The target is the putative metal-dependent hydrolase OB0413 from Oceanobacillus iheyensis.

Target sequence: MDVRFPIGKLQVPEKVTIEDIHEWLKQIETYTNRLGETVNSLNDEELSKTYREGSWDIRQLVHHIADSQLNMYQRLKLALTDESPTVPAFDQEKWAIQPDTNLPVETSIKMLEGINERIVSLGYRLTEEQLDQSFVHQINGEISVASKVAKLAWHEEHHLAHIKIALSNNSGS

Starting nanobody, numbered sequentially along the chain: QLQLQESGPGLVKPSETLSLTCTVSGGSISSGMYWWSWIRQPPGKGLEWIGHIHYRGRTYYNPSLENRVTISVDTSKNQFSLKLSSVTAADTAVYYCAREGYSMPRGWSFDYRGQGTLVTVSS

The two are predicted to dock like this:
Amino acid sequence: MDVRFPIGKLQVPEKVTIEDIHEWLKQIETYTNRLGETVNSLNDEELSKTYREGSWDIRQLVHHIADSQLNMYQRLKLALTDESPTVPAFDQEKWAIQPDTNLPVETSIKMLEGINERIVSLGYRLTEEQLDQSFVHQINGEISVASKVAKLAWHEEHHLAHIKIALSNNSGS
Amino acid sequence: QLQLQESGPGLVKPSETLSLTCTVSGGSISSGMYWWSWIRQPPGKGLEWIGHIHYRGRTYYNPSLENRVTISVDTSKNQFSLKLSSVTAADTAVYYCAREGYSMPRGWSFDYRGQGTLVTVSS
């Protein structure tokens, strides 16, 4: 198993259906509670564990999940409201070291409760036509609404798997 | 620990509505982590998924049954229920309620299931 990609890399079907969207929304709908159940009772020593040498620790991972969902949700709405707008890249490494990442993980769980509920509500109302709307990422190019919903579901699960690996490691750095 | 128990009439007349309740004990239906599912096994056949509900009310049903199925949740009683309308003899089966959770690497799976209750559709 490659611990960097414990659930594999994101694979998006060439033709994404509404049924595909709904399957991803099922995952998002339960996610915030599954994350909270995993991390809300952890002490500072546990929150300092890493899934591999040099990786973010669990505290950083939880805050990163919330930051990423927020950014991707915003991009999703921009793709739906504007004609292929350009969006900036964000520097995850610099975001992960800002002072607000020292807050309790509960702050990001609260953010995710609202953000994921909004994503689920919006996603269940997407039409087939809207799946092809897009935004343009400064570095990655054109990204469709359909691809972004897939990424929203995958990215959360990807990092929950990292958190679980870190919790199973006795190397607890 | 967590237990699920089906209850309801074991005999239903054709064209009427089958109604079952699942009572959850030893845990909360309101946790948000799970989908709460109904499945059935007709005599001599495999398991058939009927549908599931999230405690906030969102449902998803087997397309073959969706026009006859209603699943609902009562968080104050820690219960969820199944109504299947216009039943025929083909709806005779052992009915189970189950909790459906997501974990890697397995994905979605039923981690707790009731003992099942036989419902016979007969005049």

All structures and binding outcomes here are computed, and none is measured.

## Step 1: position 58

The first replacement is R to F at position 58, in the binder's CDR2. The arginine lies against target Y124 and E29, forming a salt bridge with the latter. If the binder is given this phenylalanine, it is expected to bind far worse than the starting design.

The variant has no reliable placement on the target. Phenylalanine cannot pair with a carboxylate, so the missing salt bridge is a plausible cause. The start remains the running best.

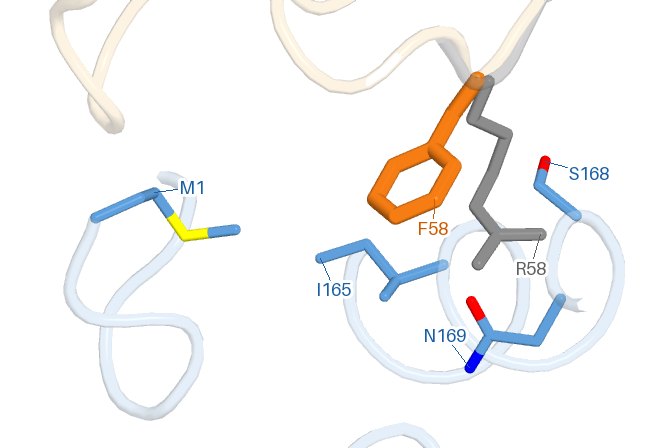
R to F at position 58, with the old side chain in gray, the new one in orange, and target M1, I165, S168 and N169 in blue. Here and below, any dashes link polar atoms that lie close in one sampled model; the text counts only contacts that most of the models share.

## Step 2: position 60

Next is Y to S at position 60, a CDR2 residue with no consistent target contact. In this variant, predicted recognition of the target is far poorer.

No convincing pose emerges, and the contacts do not explain the loss. Perhaps the ring supports its own loop in a way serine cannot. Y60 stays.

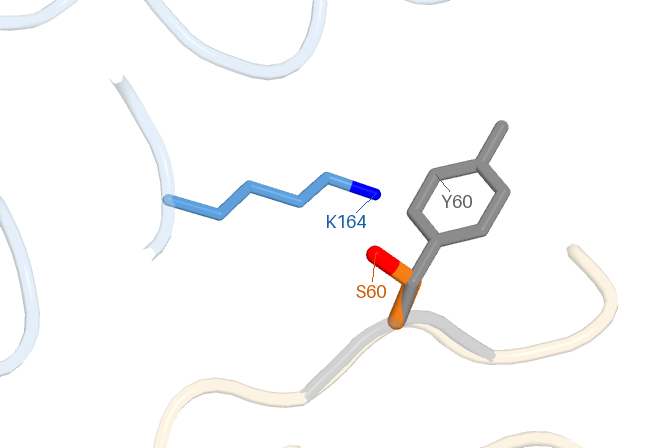
Y to S at position 60, with target K164.

## Step 3: position 35

In CDR1, the replacement is W to Y at position 35, where the tryptophan rests on K26, E29 and T30 of a target helix. The tyrosine is estimated to boost binding.

It keeps all three contacts and adds a hydrogen bond to target E29. Elsewhere, binder E100 gains a salt bridge to target K26, binder Y102 gains a hydrogen bond to target Q27, and binder R58 trades its packing on target E29 for V120. The smaller ring and its hydroxyl probably fit this polar surface more closely. This variant becomes the running best.

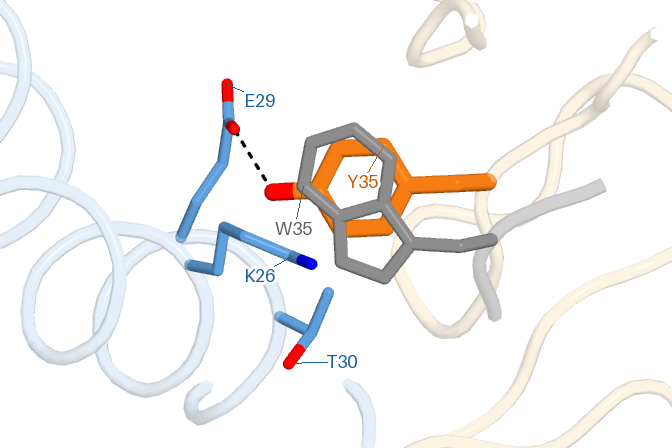
W to Y at position 35, with target K26, E29 and T30.

## Step 4: position 32

This step makes G to Y at position 32, where the CDR1 glycine only grazes target E29, T30 and N33. Swapping in tyrosine is expected to leave the nanobody a much weaker binder.

The complex can no longer be modelled with confidence. There may be no room for a ring so near the helix, or the loop may need glycine's backbone freedom. G32 is kept.

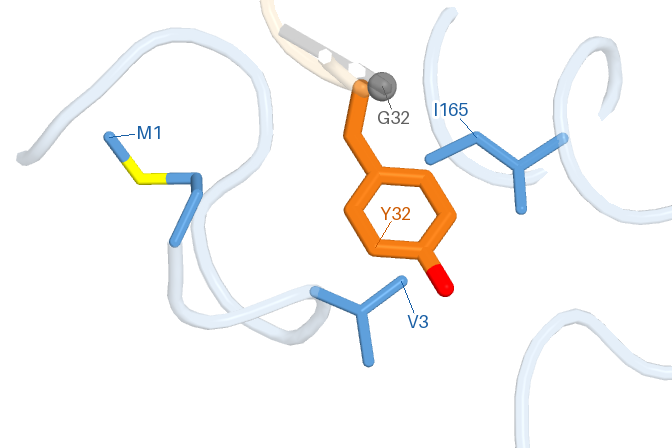
G to Y at position 32, with target M1, V3 and I165.

## Step 5: position 54

Back in CDR2 comes H to A at position 54, whose imidazole sits against target E29. Should this replacement be made, recognition is predicted to deteriorate sharply.

Alanine hardly reaches E29, and the binder shifts. Binder W49 now meets target H22 and Y124, binder M33 slides from target N33 and E37 toward T30, and binder Y35 loses T30. A ring at 54 seems to help seat the binder on the helix. The running best is unchanged.

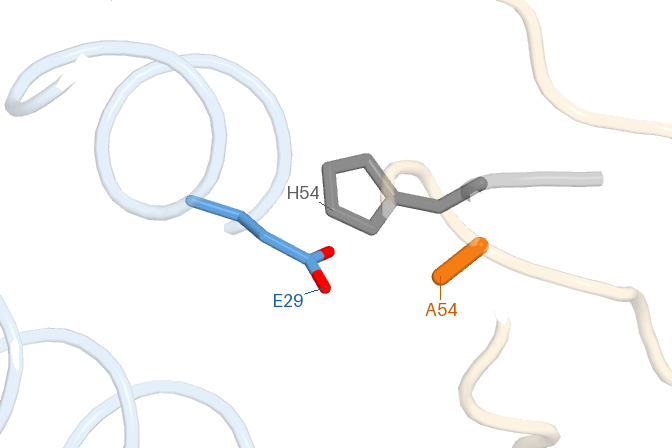
H to A at position 54, with target E29.

## Step 6: position 54 again

The same histidine, still against target E29, now undergoes H to Y at position 54. This variant shows improved binding in the prediction.

Tyrosine preserves the packing and adds a hydrogen bond to the backbone of E29. Taken with the alanine result, this suggests that the site rewards a ring, especially one whose polar tip reaches the main chain. Y54 joins Y35 in the running best.

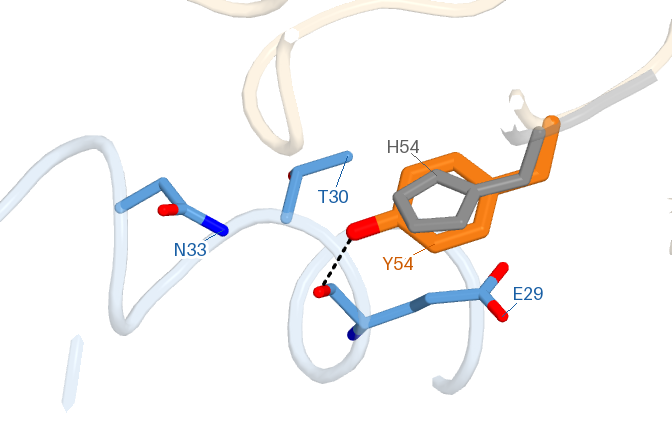
H to Y at position 54, with target E29, T30 and N33.

## Step 7: position 58 again

Here the replacement is R to Q at position 58, where arginine pairs with target E29 and leans on Y124. Given glutamine, the nanobody is expected to bind the target far worse.

It adopts a different pose, with Q58 touching target E37 and T38 and hydrogen bonding to T38 and the E37 backbone. Neither an aromatic nor a neutral polar side chain stands in for arginine, which suggests that its charge and reach help fix the orientation. R58 stays.

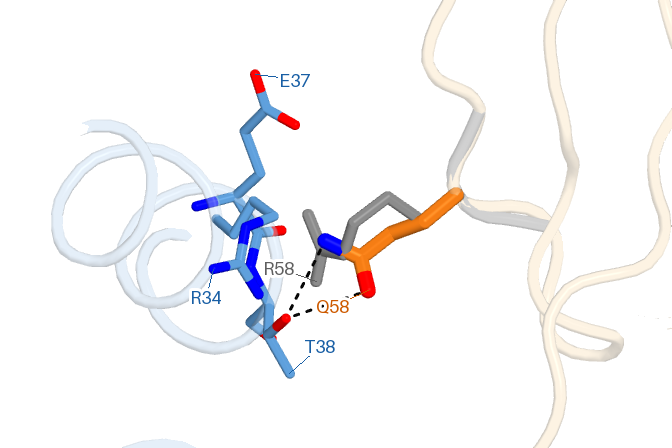
R to Q at position 58, with target R34, E37 and T38.

## Step 8: position 33

In CDR1, M to D at position 33 changes a side chain that lies across target N33, R34 and E37. The calculation estimates that aspartate diminishes binding.

D33 hydrogen bonds to target N33 and the R34 backbone and still touches R34, but its negative charge sits near target E37. Binder R58 gains a salt bridge to target E117 while approaching the like-charged R125. Binder Y60 gains a hydrogen bond to target E29, and binder Y102 loses target R34. Repulsion probably outweighs the new bonds, and the aspartate is dropped.

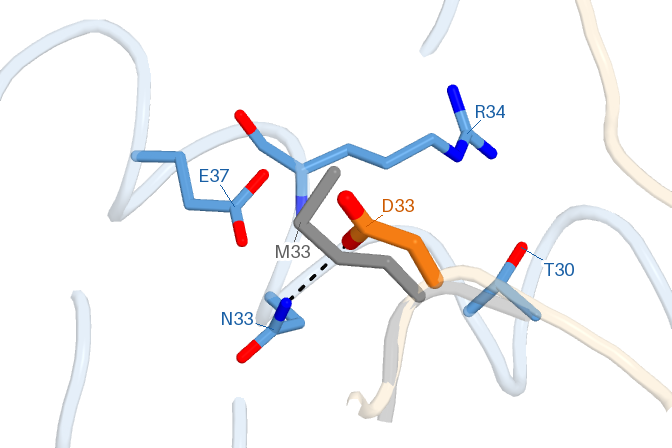
M to D at position 33, with target T30, N33, R34 and E37.

## Step 9: positions 33 and 35

Two CDR1 replacements come together, M to Y at position 33 and Y to Q at position 35. The methionine covers target N33, R34 and E37, while Y35 covers K26, E29 and T30 and hydrogen bonds to E29. Swapping in both is predicted to leave a far weaker binder.

There is no dependable pose to inspect. Losing the ring at 35 could remove central packing, and adding one at 33 could crowd the helix, but the effects cannot be separated. Neither is carried forward.

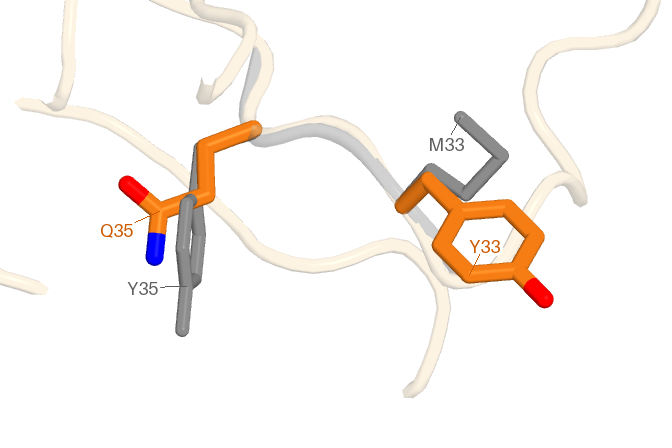
M to Y at position 33 and Y to Q at position 35, with no target residue near enough to draw.

## Step 10: positions 56 and 60

This CDR2 pair is R to H at position 56 and Y to H at position 60. In the running best, R56 forms a salt bridge with target E117, and Y60 touches target H22. Should both be made, recognition is expected to continue essentially unaltered.

H56 hydrogen bonds to target E29, while H60 meets target K26 and Y124 and hydrogen bonds to Y124. Against that, binder Y35 loses its packing on E29, and target K26 loses both its contact with binder H52 and its salt bridge with binder E100. Gains and losses apparently cancel, and the running best keeps R56 and Y60.

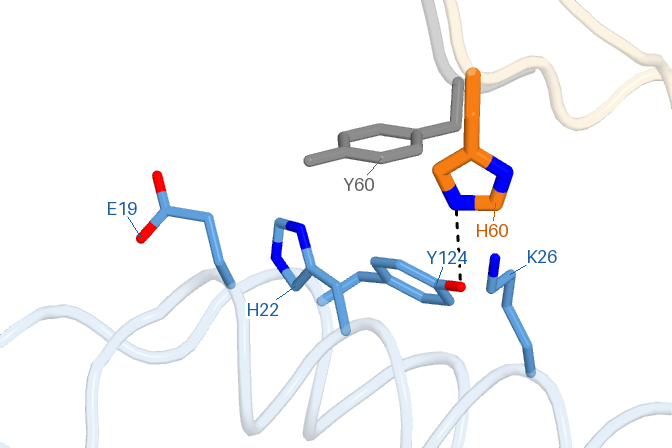
Y to H at position 60, with target E19, H22, K26 and Y124.

## Step 11: positions 33 and 104

Now M to S at position 33 accompanies M to Y at position 104, in CDR3. The first methionine touches target N33, R34 and E37, and the second touches I7 in a target loop. The double variant shows improved computed binding.

S33 hydrogen bonds to target E37, and Y104 keeps the contact with I7. A small hydroxyl may suit the polar helix, and a ring may give isoleucine a firmer surface, though neither replacement can be credited alone. Both enter the running best.

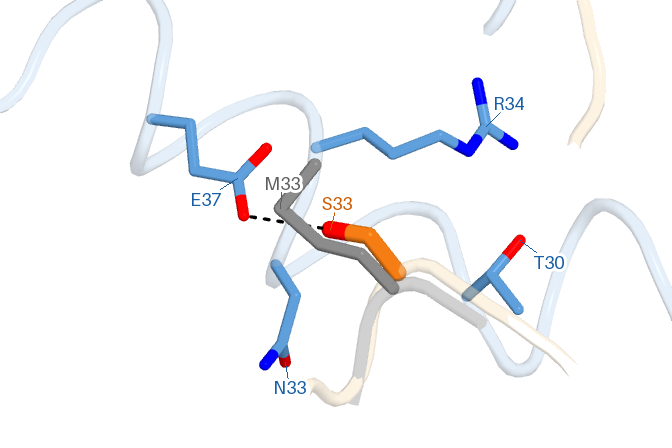
M to S at position 33, with target T30, N33, R34 and E37.

## Step 12: arginine at position 33

S to R at position 33 exchanges the serine that hydrogen bonds to target E37. If the binder is given arginine here, it is predicted to bind worse.

R33 forms a salt bridge with E37 and spreads over target N33 and R34. New hydrogen bonds also link the binder's G32 backbone to target N33, and binder Y60 to target E19. These gains do not explain the result, although confining a bulky cation beside target R34 may carry a cost. S33 stays.

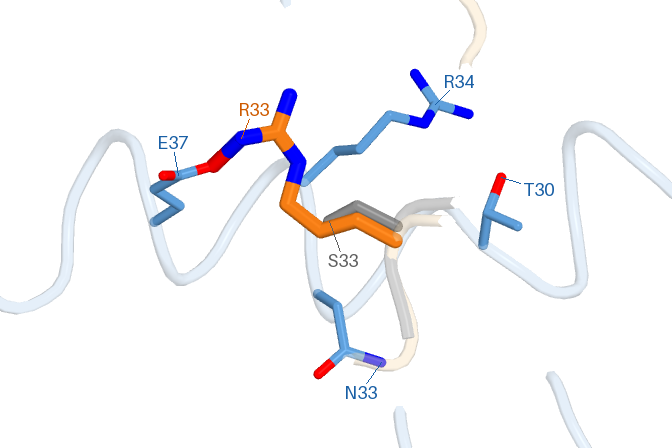
S to R at position 33, with target T30, N33, R34 and E37.

## Step 13: positions 32 and 104

This step combines G to N at position 32 with Y to K at position 104. The glycine brushes target E29, T30 and N33, and the tyrosine rests on target I7. In this variant, modelled recognition is far poorer.

The binder finds no trustworthy pose. Position 32 may resist side chains, as the earlier tyrosine suggests, and lysine may be a poor partner for hydrophobic I7. Either or both could be responsible, and neither is kept.

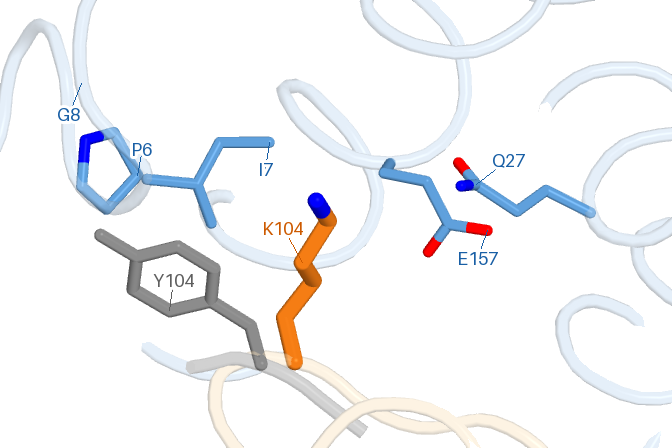
Y to K at position 104, with target P6, I7, G8, Q27 and E157.

## Step 14: lysine at position 33

S to K at position 33 again changes the serine bonded to target E37. Swapping in lysine is predicted to leave an about equally good binder.

Like arginine, K33 lies along target N33, R34 and E37 and forms a salt bridge with E37. The binder's G32 backbone and Y54 both gain hydrogen bonds to target N33. Y54 also picks up target T30, but binder W108 loses T30 and binder Y102 loses R34. The exchange looks even, so a salt bridge here seems to offer no net advantage. The running best keeps serine.

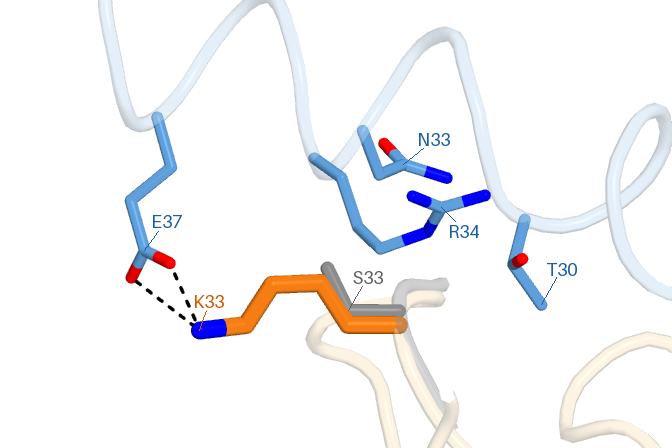
S to K at position 33, with target T30, N33, R34 and E37.

## The overall best and the target's preferences

The best design is the one from step 11, carrying S33, Y35, Y54 and Y104. It is predicted to bind far better than the start, and its interface is modelled with confidence.

Final sequence: QLQLQESGPGLVKPSETLSLTCTVSGGSISSGSYYWSWIRQPPGKGLEWIGHIYYRGRTYYNPSLENRVTISVDTSKNQFSLKLSSVTAADTAVYYCAREGYSYPRGWSFDYRGQGTLVTVSS

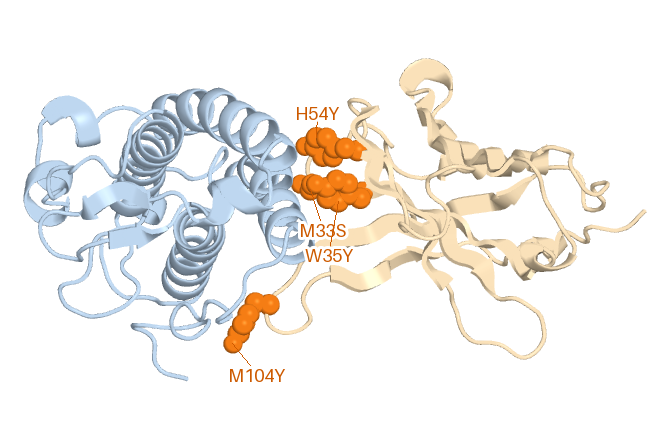
The whole final complex, with the target in pale blue, the binder in pale orange and the side chains that differ from the start as orange spheres.

The predictions favor aromatic rings with polar tips against the target helix that bears K26, E29 and T30. Tyrosines at binder positions 35 and 54 each combine packing with a hydrogen bond to target E29, and arginine at 58 supplies that residue's counter-charge. Around them, binder H52 and E100 engage target K26, binder Y102 and W108 cover target Q27 and its neighbors, and binder Y104 offers a hydrophobic face to target I7.

At binder position 33, the predictions favor serine or lysine facing target E37, while aspartate and arginine each fall short of the residue they replace. Positions 56 and 60 tolerate histidines as a pair. The predictions argue against neutral residues at 58, small side chains in place of the rings at 54 and 60, and added bulk at G32.